A phenylalanine on a short helix, ringed by polar and charged side chains, stood out at this site on an LRAT domain-containing protein from Acinetobacter wuhouensis. The binder was a nanobody, numbered here sequentially along its chain, as is the target. All structures and effects came from computational prediction, and none was confirmed by experiment.

Target: MGAGLINSLRDKVKPKVGSVVYCGLAFNQVEHSGIYVGYNKIIHLDGSGKIEAVTPKQFLNRLDGTNLALHIYVPCKGTTPIGLKRCAERARAKLGEKLKYNLFFNNCHKFSSYCLTGDINSDTTFFKLEETTHSKLGTDNWRIWDLPD

Starting nanobody: QVQLVESGGGLVQAGGSLRLSCAVSGRTSSIYNVGWFRQAPGKEREFVAGIRWIGIDSYVADSAKGRFTISRDNAKNSVYLQMDSLKPEDTALYYCAALLPGRTYSSLRADRYDYWGQGTQVTVSS

That phenylalanine, the target's Phe127, initially lay among residues from all three CDRs and the framework. CDR1 and CDR2 also reached the target's Asn28, Gln29 and Glu31, while CDR3 ran along the strand from Asp140 to Ile144.

The first step combined S106Y and Y115L in CDR3, and one would expect this variant to bind far more weakly than the starting design. Ser106 had only grazed the target's Glu130, Asp140 and Asn141, and Tyr115 had no stable contact. No reliable pose emerged. A tyrosine may have been too bulky at 106, but the edits were not separated, and both were dropped.

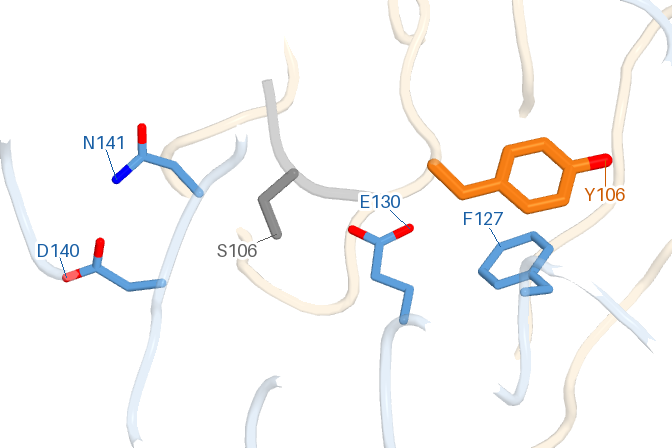
S106Y laid onto the earlier pose near target Phe127, Glu130, Asp140 and Asn141, with the old side chain gray, the new one orange and target residues blue. These views use one predicted model apiece and draw its polar contacts as dashes; the text counts only contacts that most of the models share.

Predicted binding deteriorated after G102E, also in CDR3. The backbone of Gly102 had hydrogen-bonded to the target's Tyr73, whereas glutamate found no lasting partner. The pose shifted, separating binder Tyr32 from target Asn28. Glycine's small size or flexibility probably suited this part of the loop, and it stayed.

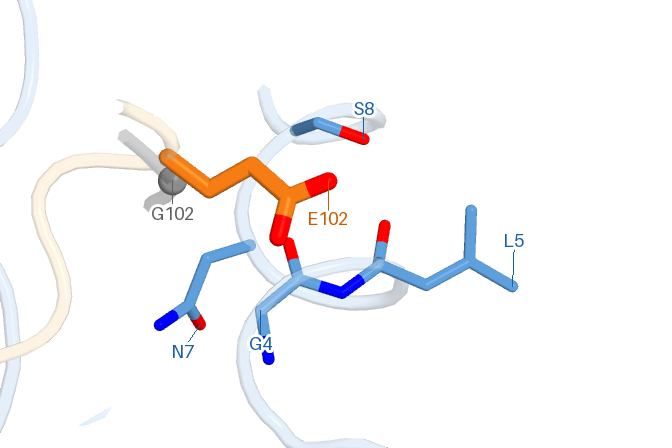
G102E, with the old binder laid onto the new pose, near target Gly4, Leu5, Asn7 and Ser8.

Given I54Y in CDR2, the nanobody was predicted to bind no differently. Tyrosine rested against the target's Gln29 just as isoleucine had, although binder Arg52 lost its packing on Phe127. The ring seemed to fit without adding anything, and it was not kept.

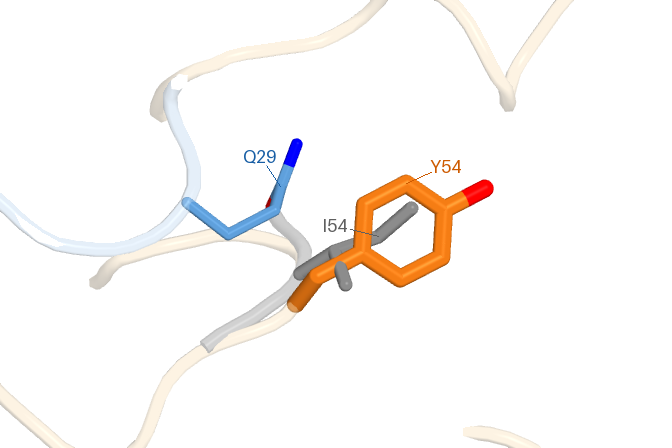
I54Y beside target Gln29.

One would expect I54N, at the same position, to bind more weakly than the running best. Where isoleucine had leaned on Gln29, the asparagine variant gave no dependable pose. A short polar side chain may have offered too little surface for packing, so isoleucine remained.

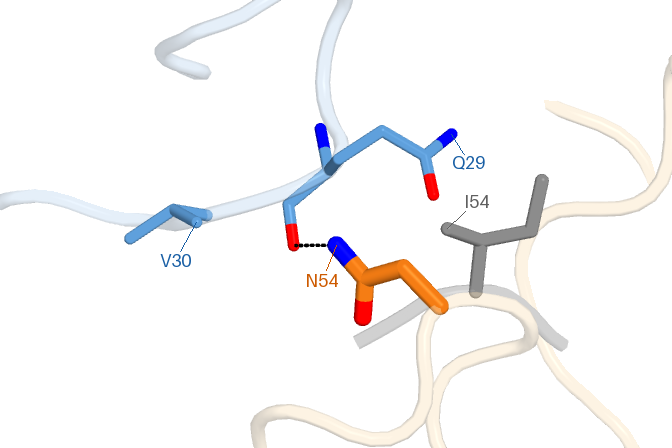
I54N near target Gln29 and Val30.

Modelled binding deteriorated sharply after D57L in CDR2. Asp57 sat close to the like charge of the target's Glu31, but it also hydrogen-bonded to Thr125 and to the backbone of Phe126 and Phe127. With leucine the complex could not be placed with confidence. Those bonds, which a leucine side chain cannot make, apparently outweighed any repulsion, and Asp57 was retained.

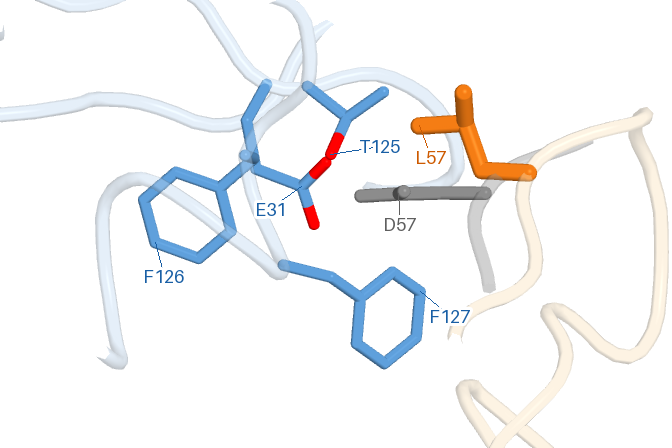
D57L among target Glu31, Thr125, Phe126 and Phe127.

With Y115N alone, the nanobody was predicted to bind worse. Neither residue held a steady contact, yet the pose moved: binder Arg109 reached the target's His134, while Tyr32 left Asn28 and Asp57 stopped packing on Thr125. Tyr115 may have supported CDR3 from within, though no direct contact explained the loss. The edit was discarded.

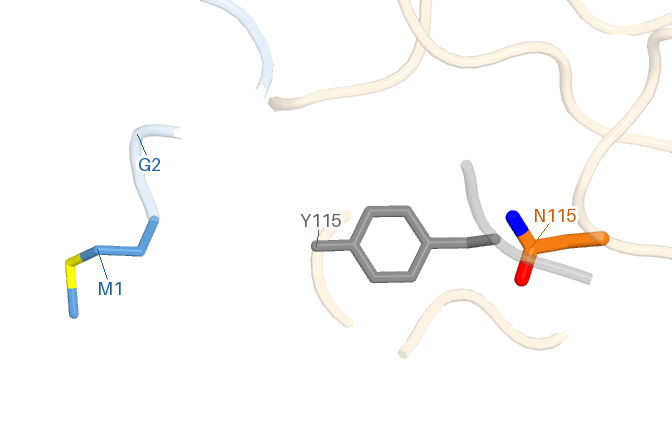
Y115N with target Met1 and Gly2.

One would expect the pairing of N33A in CDR1 and L108R in CDR3 to weaken binding. Asn33 and Leu108 had both packed against the target's Phe127, the leucine also against Glu130 and Glu131. Alanine only brushed the ring, and arginine left it, forming a salt bridge with Glu131. In the shifted pose, binder Asp57 lost its bond to the Phe126 backbone. The new charge pair evidently did not cover these losses, and neither edit was kept.

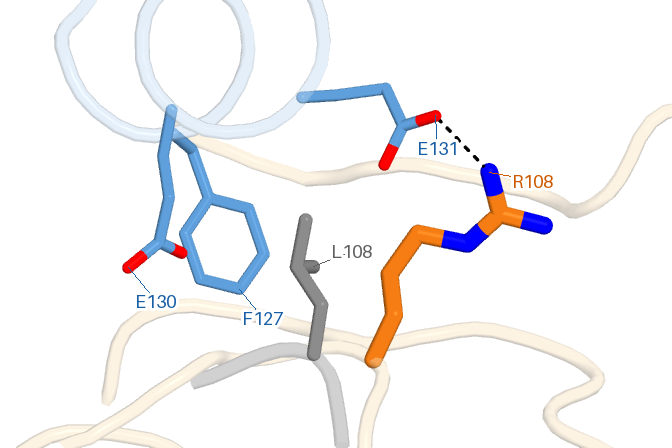
L108R beside target Phe127, Glu130 and Glu131.

Predicted binding improved after Y59G in CDR2. Tyr59 had lain across the target's Phe127, Lys128 and Glu131, and glycine scarcely reached Phe127. Elsewhere, binder Asp57 gained packing on Phe126 and Arg109 formed a salt bridge with Asp140, while Arg112 left Asn141. Removing the ring may have let the nanobody settle more comfortably against the helix. This became the running best.

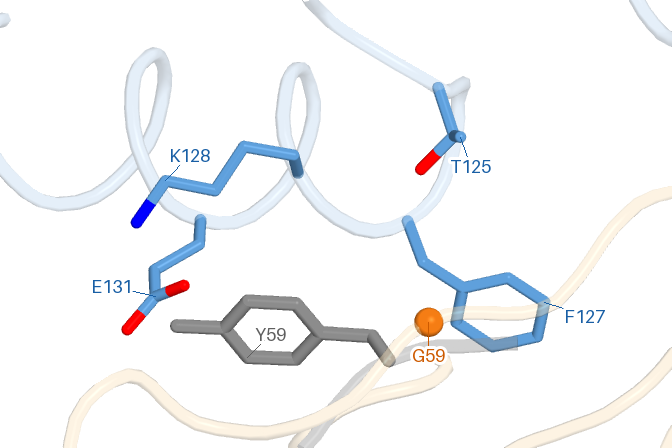
Y59G near target Thr125, Phe127, Lys128 and Glu131.

Given Y32P in CDR1 and S58G in CDR2, that design was expected to bind far worse. Tyr32 had hydrogen-bonded to the target's Glu31, and the Ser58 backbone to Thr125. The variant had no trustworthy pose. Proline could have distorted CDR1, or a glycine next to Gly59 could have loosened CDR2. Both edits were dropped.

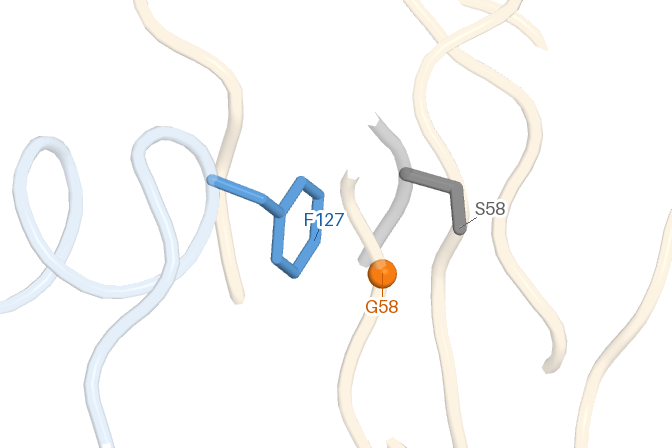
S58G near target Phe127.

One would expect the S29R variant to bind about as tightly as the running best. Neither serine nor arginine at this CDR1 position engaged the target consistently, so the added charge presumably had no partner. Binder Arg109 lost a hydrogen bond to the Asp140 backbone, and the edit was not adopted.

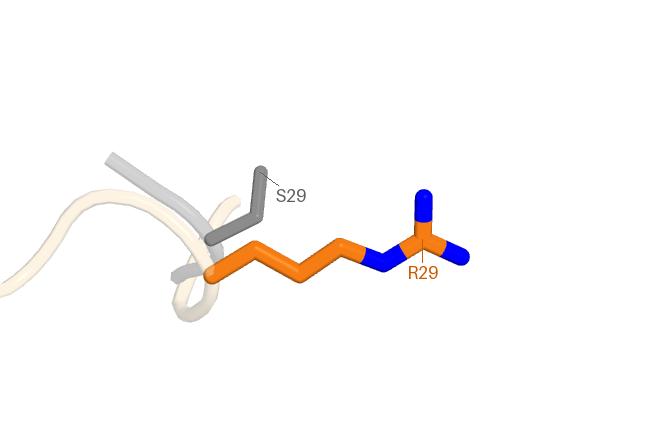
S29R, with no target residue close enough to be drawn.

Computed binding remained comparable after G55S in CDR2 together with Y105F in CDR3. Gly55 had skimmed the target's Gln29, and serine made no persistent contact. Phenylalanine gave up the hydrogen bond from Tyr105 to the target's Tyr22, but still packed against Tyr22 and Tyr73, added packing on Trp142 and kept the backbone pairing with it. The ring thus appeared to matter more than its hydroxyl. The running best was unchanged.

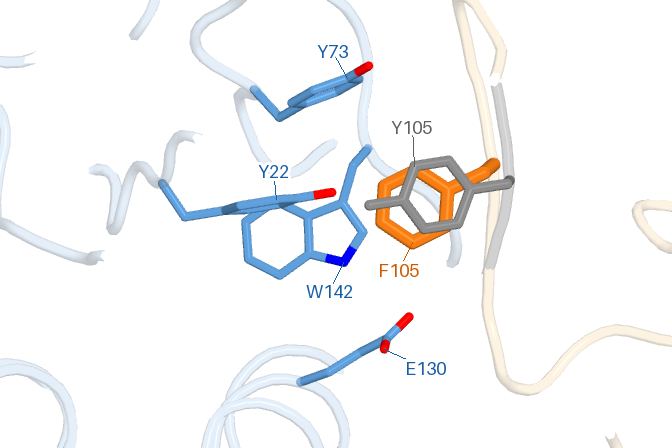
Y105F among target Tyr22, Tyr73, Glu130 and Trp142.

With I51M in CDR2, the nanobody was predicted to bind much as before. Both side chains lay at the very edge of contact with the target's Phe127, so exchanging one hydrophobe for another seemed to matter little. Isoleucine stayed.

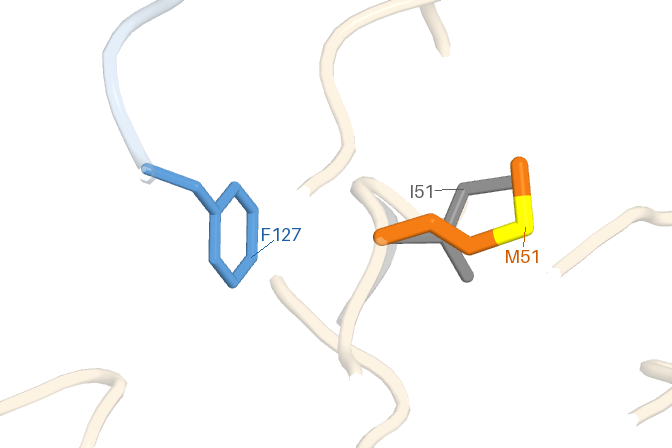
I51M near target Phe127.

One would expect S58T in CDR2 with L108G in CDR3 to bind far more weakly. The Ser58 backbone had bonded to the target's Thr125, and Leu108 had rested on Glu130 and Glu131. No convincing pose was found. Branching at 58 or added flexibility at 108 could have been responsible, and neither edit went forward.

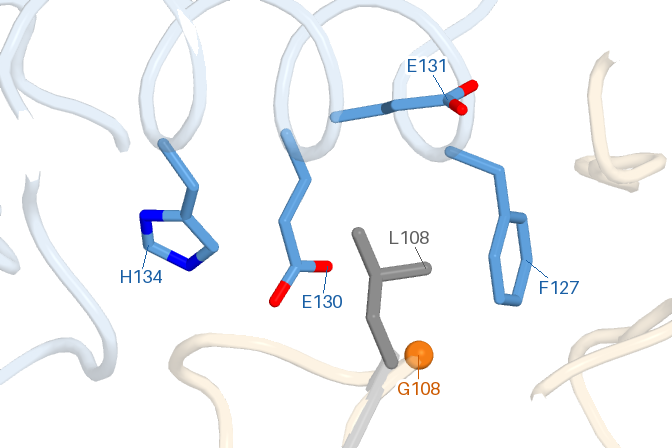
L108G laid onto the earlier pose, near target Phe127, Glu130, Glu131 and His134.

Predicted binding deteriorated after T104M and L108T, both in CDR3. Thr104 had hydrogen-bonded to the target's Asn141 and the Trp142 backbone, whereas methionine, lacking a hydroxyl, only packed against Asn141 and Arg143. Threonine at 108 gave up leucine's packing and merely brushed Glu130 and His134. Either change could have been costly, and both were set aside.

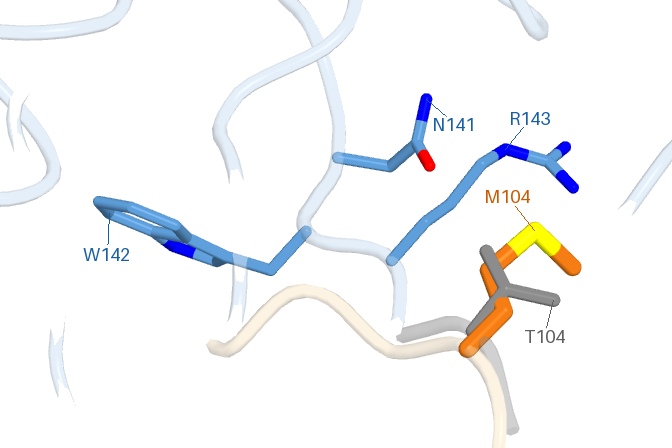
T104M beside target Asn141, Trp142 and Arg143.

Given I54R in CDR2, the nanobody was predicted to bind better. In the running best, Ile54 only grazed the target's Asn28, while arginine packed against Gln29. No salt bridge appeared, so reach seemed a likelier explanation than charge. The earlier tyrosine and asparagine fitted that reading, having been tried when isoleucine still touched Gln29. Arg54 joined Gly59 in the running best.

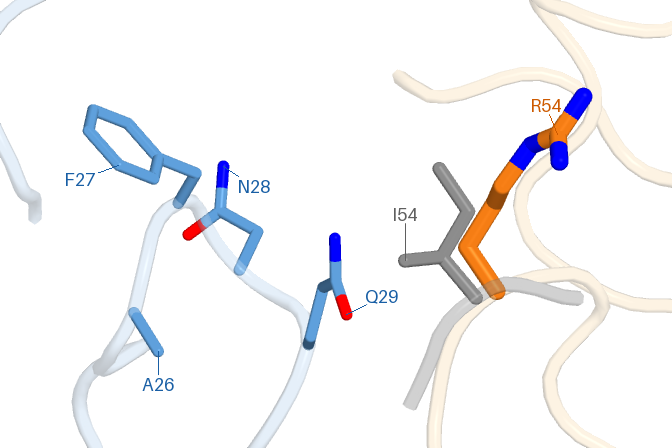
I54R beside target Ala26, Phe27, Asn28 and Gln29.

One would expect Y32E in CDR1 with L108Q in CDR3 to bind far more tightly than the running best. Tyr32 had hydrogen-bonded to the target's Glu31. Glutamate instead packed against and bonded to Asn28, while its backbone bonded to Gln29. Binder Arg52 gained a bond to the Asn28 backbone, and the backbones of Trp53 and Arg54 bonded to Gln29. Gln108 made only glancing contact with Glu131, binder Phe47 left Phe127, and Thr104 lost its bond to Asn141. The polar network around Asn28 and Gln29 plausibly drove the gain, but neither edit was tested alone. Both were kept.

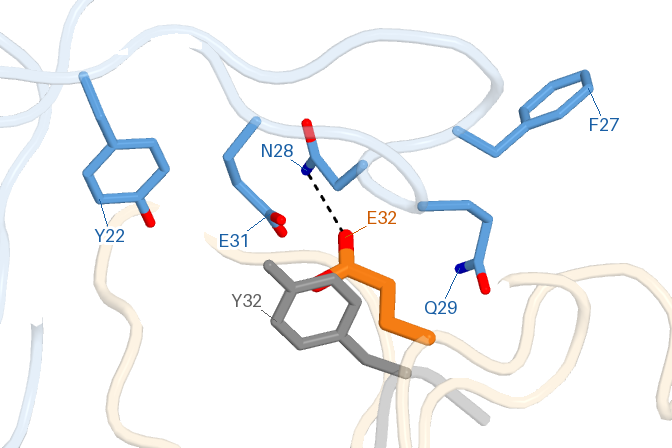
Y32E among target Tyr22, Phe27, Asn28, Gln29 and Glu31.

The best design overall thus carried Y32E, I54R, Y59G and L108Q. It had a confidently modelled interface and was predicted to bind far better than the starting nanobody.

Final nanobody: QVQLVESGGGLVQAGGSLRLSCAVSGRTSSIENVGWFRQAPGKEREFVAGIRWRGIDSGVADSAKGRFTISRDNAKNSVYLQMDSLKPEDTALYYCAALLPGRTYSSQRADRYDYWGQGTQVTVSS

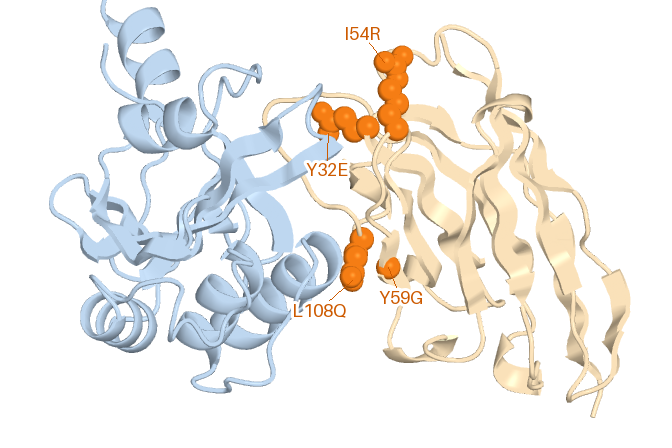
The final complex, with the target pale blue, the binder pale orange and side chains that differ from the start as orange spheres.

The predictions favored a binder that held this target in three places. At the target's Asn28 and Gln29, they favored hydrogen bonds, many involving backbone, and a long side chain at binder position 54, with Arg52 pairing with the target's Glu31. Glu32 served here too, though only tested alongside Gln108. At the helix, they favored Asp57 bonding to the backbone of the target's Phe126 and Phe127, Ser107 bonding to Glu130, packing around Phe127, and glycine over tyrosine at binder position 59. Along the strand, the favored arrangement paired the backbones of binder 103 and 105 with the target's Ile144 and Trp142, placed an aromatic ring at 105, and set Arg103 and Arg109 against Asp146 and Asp140.

The predictions argued against leucine at binder position 57, glutamate at 102 and asparagine at 54 or 115. Tyrosine at 106, proline at 32, alanine at 33, methionine at 104, substitutions at 58, and arginine, glycine or threonine at 108 also warranted caution, though each fared poorly only as part of a pair.